Mutations in a minibinder against a Weeksellaceae DinB family protein

The starting design is a 65-residue minibinder that rests its first and third helices against a DinB family protein from Weeksellaceae. All structures and changes in binding described here come from computation, not experiment.

Target sequence: MSIQKTIAHSFDEMKSILLQFDDLSFQKELEIISGASVGQHFRHIIEFYSCFLQAQKNNCICYDDRERNRALENSVVESLNTLNQLKSEIEHLDLEKTIRLKQNYYGEDFTINTTNYRELMYCFDHSVHHFALIKIAIETHFPTIKIPQNFGIASSTIAFQNQEK

Starting design: NEYDEDDDSPEAKRYFRDKRLAKKQWLVMGGQSYDELAAKGDEEITIRFDLMLQDLIDGLSFILQ

Along binder helix 1, Arg17 and Asp18 hydrogen-bond to target Ser34, while Leu21, Lys24, Gln25, Val28 and Met29 lie against the target helix running through His129, Ala132, Leu133 and Ile136. In binder helix 3, Leu60 meets target Leu133, Phe62 meets His44 and Phe48, Ile63 meets His41 and His130, and Leu64 meets Ala36. The binder's last residue, Gln65, makes a backbone hydrogen bond with target Arg68. Every mutation below is in the binder, and each mutant is built from and compared with the best design so far, called the incumbent.

1. F62E/Q65N removes the ring that lies against target His44 and Phe48 and shortens the terminal residue bonded to target Arg68. From what the model says, the pair likely enhances binding, and this mutant becomes the incumbent. Glu62 makes a backbone hydrogen bond with target His44, and Asn65 only grazes target Arg43, His44, Arg68 and Arg70. A negative charge may suit this arginine-rich region, although the effects of the two mutations cannot be separated.

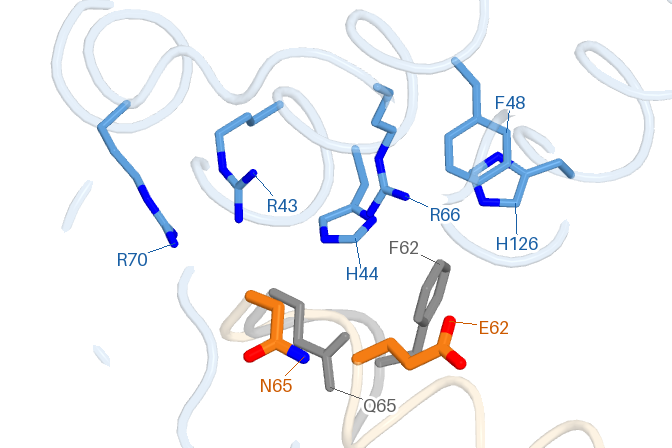
F62E/Q65N near target Arg43, His44, Phe48, Arg66 and Arg70, with old side chains in gray, new ones in orange and target residues in blue. In every panel, a dashed line is a polar contact in that particular model; a bond that most other predictions lack is treated as absent in the text.

2. F49K puts a charge in place of a helix 3 phenylalanine that has no lasting contact with the target. The mutant is predicted to be a poorer binder than the incumbent and is set aside. Lys49 has no lasting contact either, so the interface does not explain the result. The phenylalanine may help support the binder's own fold.

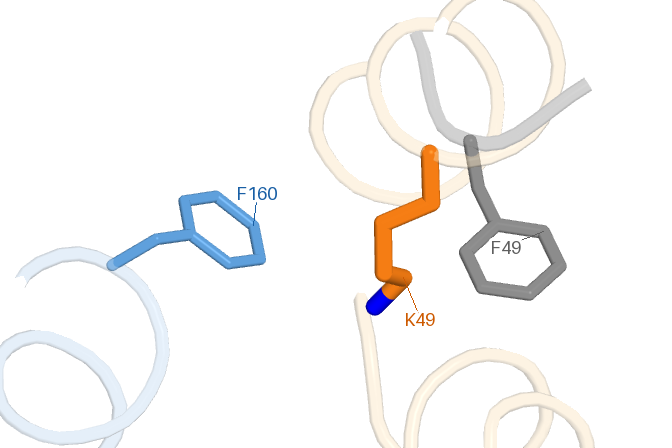
F49K, shown with target Phe160.

3. Q25F/I63Q alters both contacting helices. Gln25 hydrogen-bonds to the backbone of target His129 and touches Leu133. In the incumbent, Ile63 sits among target Gln40, His41, His44 and His130 and makes backbone hydrogen bonds with Arg43 and His44. Of the two designs, the better predicted binder is the incumbent, by a wide margin. The mutant cannot be placed reliably on the target. Losing a hydrogen-bonding group at one site and adding polarity at the other could each be responsible.

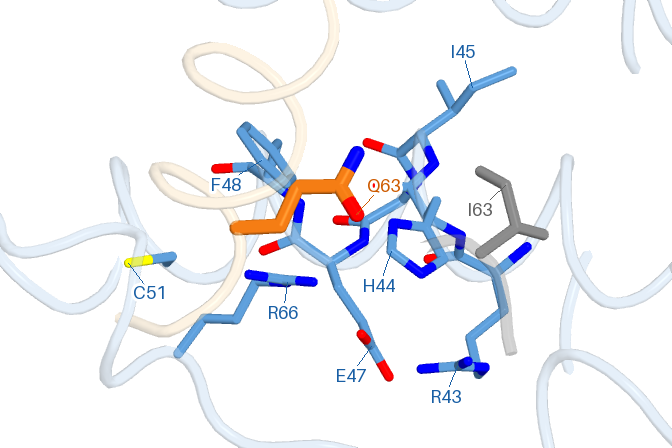
I63Q, overlaid on the incumbent's pose, with target Arg43, His44, Glu47 and Phe48.

4. M29N replaces a methionine that lies against target His129 and Ala132 and shares a backbone-to-backbone hydrogen bond with Ala154. Computed binding is much weaker, so Met29 stays. No dependable bound arrangement emerges. Asparagine is shorter and more polar, and probably cannot supply the nonpolar packing that holds this end of helix 1 in place. Because the mutation is made alone, the loss can be assigned to position 29.

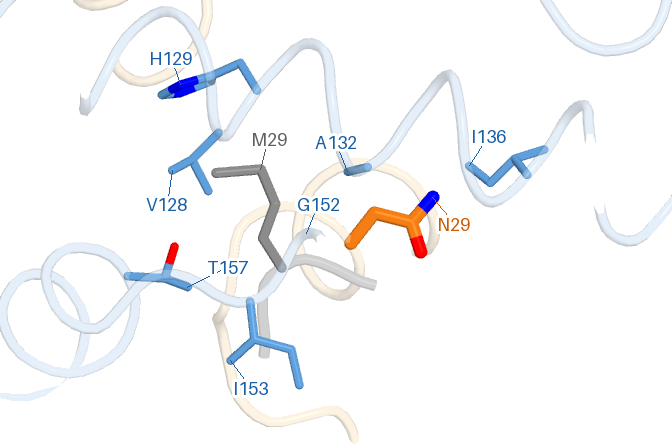
M29N, overlaid on the incumbent's pose, with target Val128, His129, Ala132 and Thr157.

5. I63Y/L64S enlarges the residue seated among target Gln40, His41, His44 and His130. It also shrinks Leu64, which touches target Ala36 and makes a backbone hydrogen bond with Arg70. Predicted affinity is severely compromised, and neither mutation is kept. The mutant's position on the target is uncertain. Tyrosine may be too bulky for the isoleucine's site, and serine gives up nonpolar surface, so either could account for the loss.

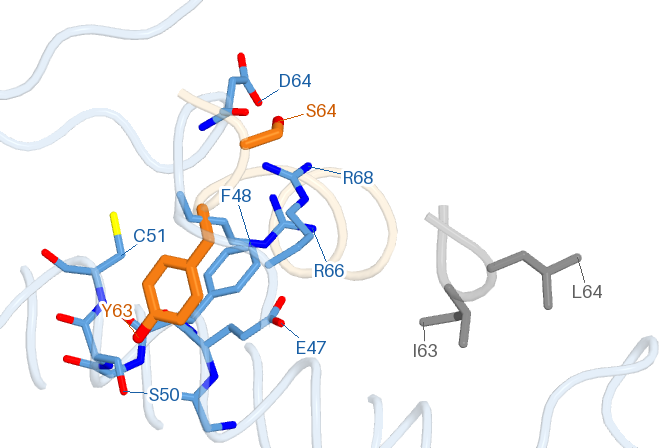
I63Y/L64S, overlaid on the incumbent's pose, with target Glu47, Phe48, Arg66 and Arg68.

6. V28Q/I63N exchanges two branched nonpolar residues for amides. Val28 contacts target Ala132, Lys135 and Ile136, and Ile63 occupies its site beside target His41 and His44. There is reason to expect that the pair makes binding far weaker, and the incumbent stands. The model gives no trustworthy placement from which to read new contacts. Every mutant that replaces Ile63 has fared badly, which suggests a need for an aliphatic side chain there, but each also carries a second mutation.

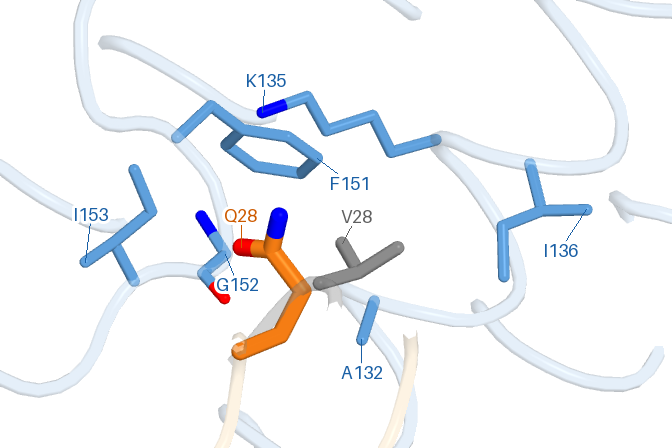
V28Q with target Ala132, Lys135, Ile136 and Gly152.

7. V28A trims the same valine, which touches target Ala132, Lys135 and Ile136, to a methyl side chain. According to the model, this likely enhances binding, and V28A is carried forward. Ala28 still touches target Ile136 and makes a backbone hydrogen bond with Lys135. Contacts also change along helix 3: Leu56 takes over target Leu133 from Leu60, which now meets target Ser34, and Glu62 reaches target Arg66. Meanwhile Ile63 leaves target His130, and Leu64 loses its bond to target Arg70. The smaller residue may let the whole binder settle into a better fit.

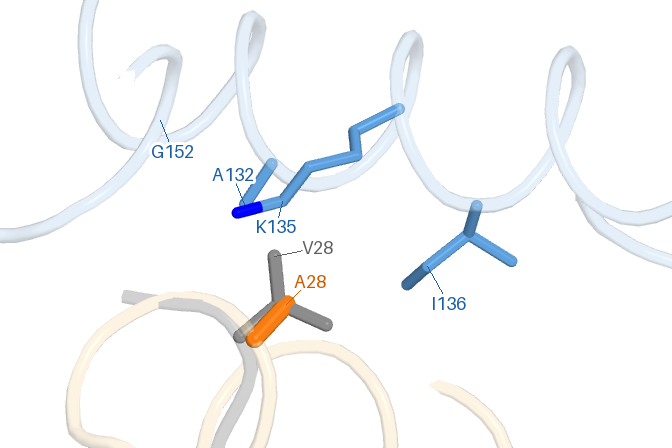
V28A with target Ala132, Lys135, Ile136 and Gly152.

8. Q25W/M29W places tryptophans on successive turns of helix 1. Gln25 bonds to the backbone of target His129, while Met29 now touches target Val128, His129 and Ala132 and makes backbone hydrogen bonds with Ala154 and Thr157. The mutant is predicted to be a far poorer binder than the incumbent and is dropped. It has no well-defined bound position. The large rings probably do not fit where the helices approach closely, and they displace both the glutamine amide and the flexible methionine.

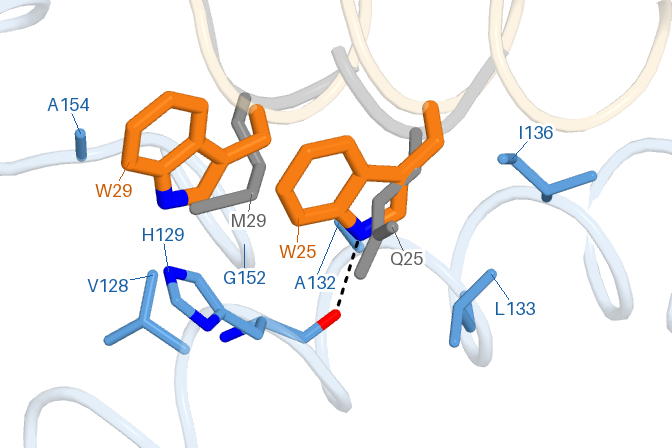
Q25W/M29W with target Val128, His129, Ala132, Leu133 and Ala154.

9. G30F/G59D adds side chains at two glycines. Gly30, in helix 1, only brushes target Thr157, and Gly59, in helix 3, has no persistent target contact. Between mutant and incumbent, the better predicted binder is by far the mutant, and both mutations are kept. Phe30 rests on target Ala154, while Asp59 hydrogen-bonds to target His44, His126 and His130. Ala28 loses its contacts with target Lys135 and Ile136, and Ile63 loses its backbone bond with target Arg43. A carboxylate is a good partner for clustered histidines, which can donate hydrogen bonds to it. Replacing glycines may also steady the helices, and this mutant alone cannot divide the gain between the mutations.

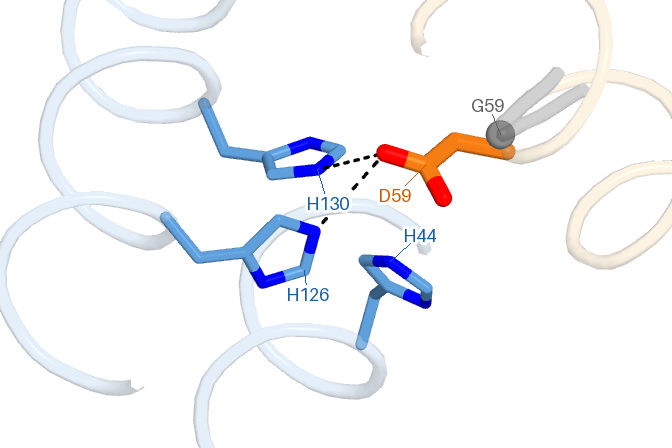
G59D with target His44, His126 and His130.

10. E62W/L64M replaces Glu62, which now forms salt bridges with target Arg66 and Arg68, and Leu64, which touches target Ala36. Computed binding is essentially unaltered, and the incumbent is retained. Trp62 lies against the same arginines and makes a backbone hydrogen bond with Arg68, while Met64 covers target Gly35 and Ala36. Contact between an aromatic ring and arginine side chains may make up for the lost charge pairing, though opposing effects of the two mutations could also cancel.

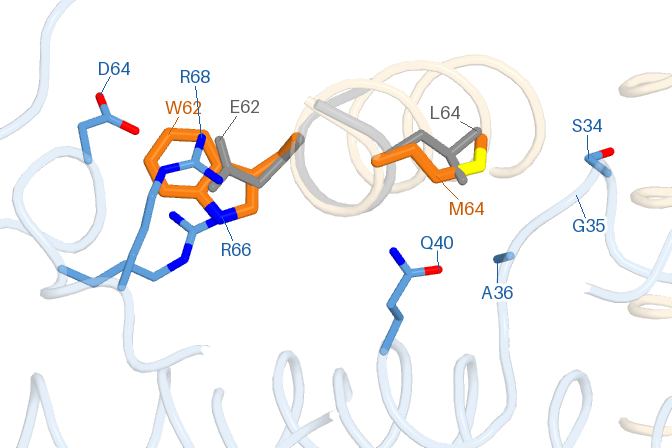
E62W/L64M with target Gly35, Ala36, Arg66 and Arg68.

11. R17Q/L21M changes the part of helix 1 where Arg17 leans on target Ser34 and Leu21 contacts target Ile33 and Leu133. Predicted affinity is compromised, so the pair is not kept. Gln17 makes only glancing contact with target Glu31 and Ser34. Met21 retains the leucine's partners and adds Ser34, but Leu56 and Leu60 lose their contacts with target Leu133 and Ser34, respectively. The cost may lie in disturbing a patch that both binder helices share.

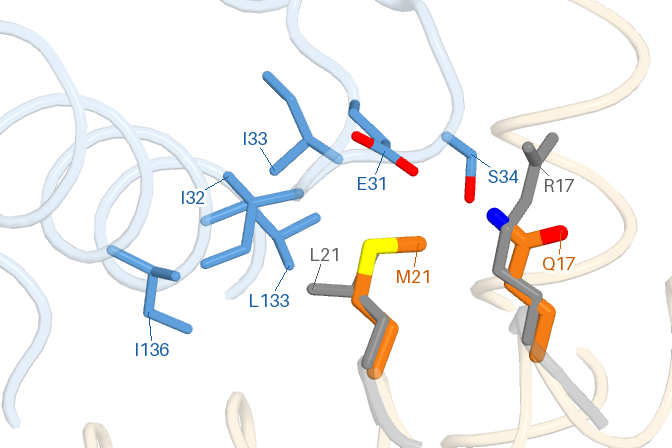
R17Q/L21M with target Glu31, Ile33, Ser34 and Leu133.

12. Q25I puts a nonpolar side chain in place of the glutamine that bonds to the backbone of target His129 and touches Leu133. The mutation is expected to make binding much weaker, and Gln25 stays. Ile25 touches both residues but cannot make the side-chain hydrogen bond. Although Asp59 gains a bond to target His129, Met29 loses target Ala132, Met52 loses target His129, and Asn65 loses its backbone bond with target Arg70. The glutamine amide probably fixes the position of helix 1, an inference that also fits the mutants carrying phenylalanine or tryptophan here.

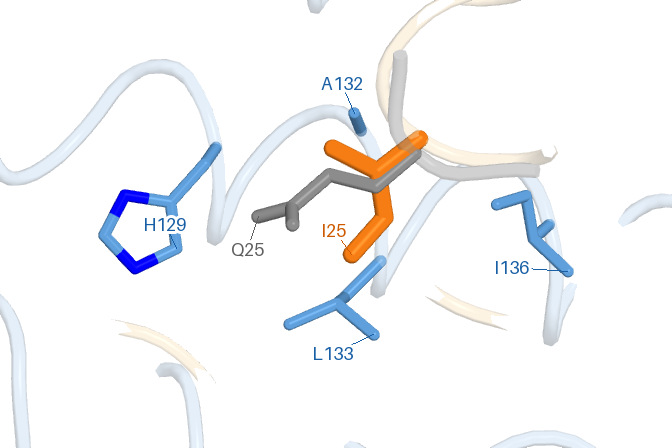
Q25I with target His129, Ala132, Leu133 and Ile136.

13. D18Y/A28F introduces aromatic rings at Asp18, which hydrogen-bonds to target Ser34, and at Ala28, now only in faint contact with target Ala132, Gly152 and Ile153. The model indicates that the pair likely diminishes binding, and the incumbent remains. Tyr18 touches Ser34 without the hydrogen bond, Phe28 reaches target Lys135, Ile136 and Glu139, and Leu60 loses target Ser34. Bulk at position 28 may hold the helix away, consistent with the advantage of alanine over valine, but the lost bond could matter as much.

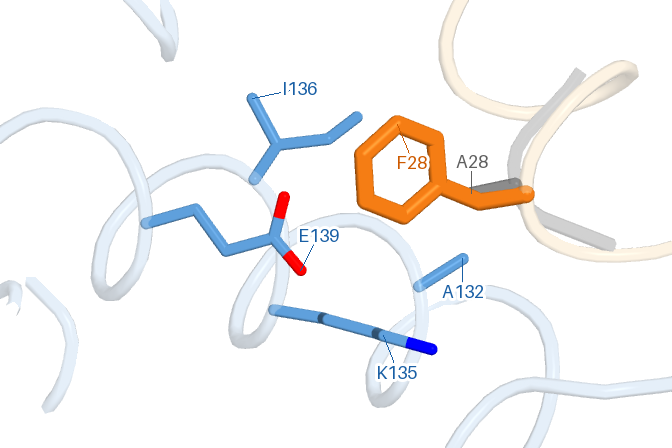
A28F with target Ala132, Lys135, Ile136 and Glu139.

14. F30S/M52Y removes the ring resting on target Ala154 and replaces the helix 3 methionine touching target His129. As modelled, the mutant is likely a poorer binder than the incumbent, and it is set aside. Ser30 merely skims target Thr157, while Tyr52 keeps the His129 contact. Asp59 loses its bond to target His126, and Ile63 regains a backbone bond with target Arg43. Lost packing at position 30 or a less favorable seat for Asp59 could explain the decline.

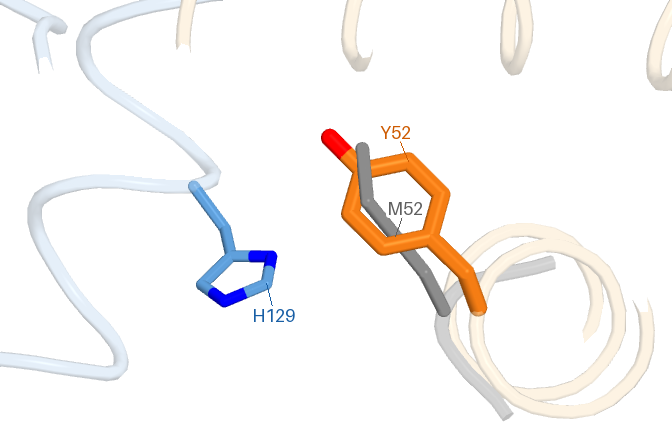
M52Y with target His129.

15. F30Q/N65L replaces the same phenylalanine on target Ala154, together with the terminal asparagine, which makes a backbone hydrogen bond with target Arg70. Of the two designs, the incumbent is predicted to be much the better binder and is retained. No reliable complex is obtained, so contacts cannot explain the size of the loss. Both mutants with a polar residue at position 30 fall behind, hinting that the ring is useful, but neither isolates it.

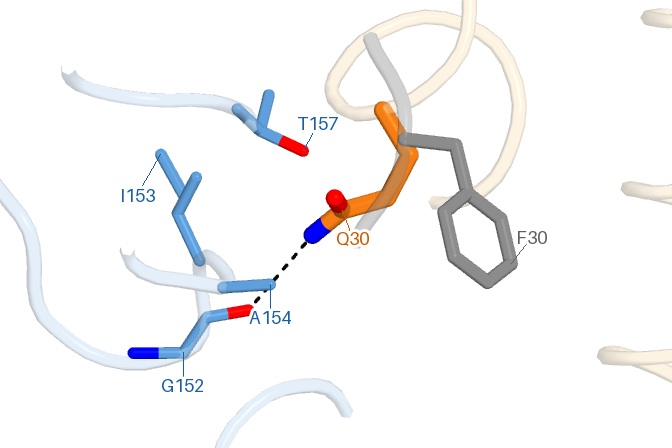
F30Q with target Gly152, Ile153, Ala154 and Thr157.

16. D59H substitutes histidine for the aspartate that hydrogen-bonds to target His44, His126 and His130. Computed binding is weaker, and Asp59 stays. His59 still lies against target His44 and His130 but makes none of those hydrogen bonds, while Ile63 regains its backbone bond with target Arg43. This single mutation suggests that the site rewards the carboxylate's chemistry beyond the simple filling of space.

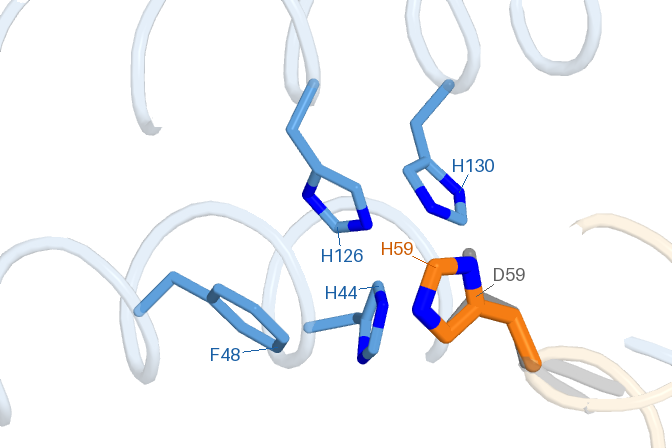
D59H with target His44, Phe48, His126 and His130.

The best design overall is mutant 9, which carries V28A/G30F/G59D/F62E/Q65N relative to the start. It is predicted to bind far better than the starting design, and its interface is modelled with confidence.

Final design: NEYDEDDDSPEAKRYFRDKRLAKKQWLAMFGQSYDELAAKGDEEITIRFDLMLQDLIDDLSEILN

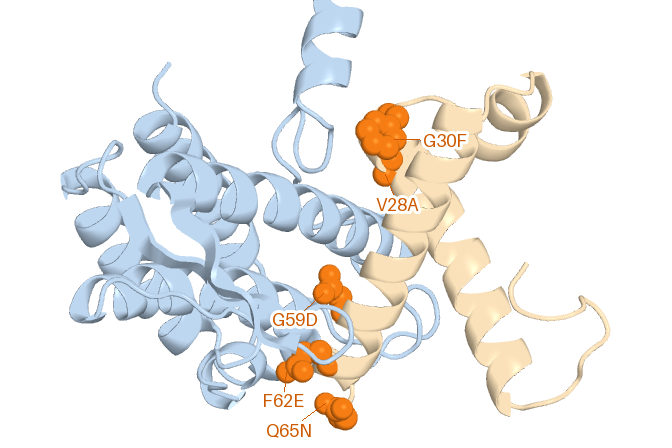
The whole final complex, with the target in pale blue, the binder in pale orange and the side chains that differ from the start as orange spheres.

Against this target, the predictions favor a binder with well-placed polar groups surrounded by nonpolar packing. On helix 1, the clearest preferences are glutamine at position 25, to bond with the backbone of target His129, methionine at 29, against target His129 and Ala132, and a small residue at 28. On helix 3, they favor aspartate at 59, facing target His44, His126 and His130. Paired mutations give less direct support for Ile63 beside target Gln40 and His44, Phe30 on target Ala154, and Arg17, Asp18 and Leu21 around target Ile33 and Ser34. Positions 62 and 64 appear more tolerant, with glutamate and leucine about matched by tryptophan and methionine.

The predictions disfavor a nonpolar replacement for Gln25, a short polar residue at 29, histidine at 59 and lysine at 49, even though that last position makes no steady contact with the target. With less certainty, they also argue against bulky rings at 28 and 29, polar residues at 30, and polar or aromatic replacements for Ile63.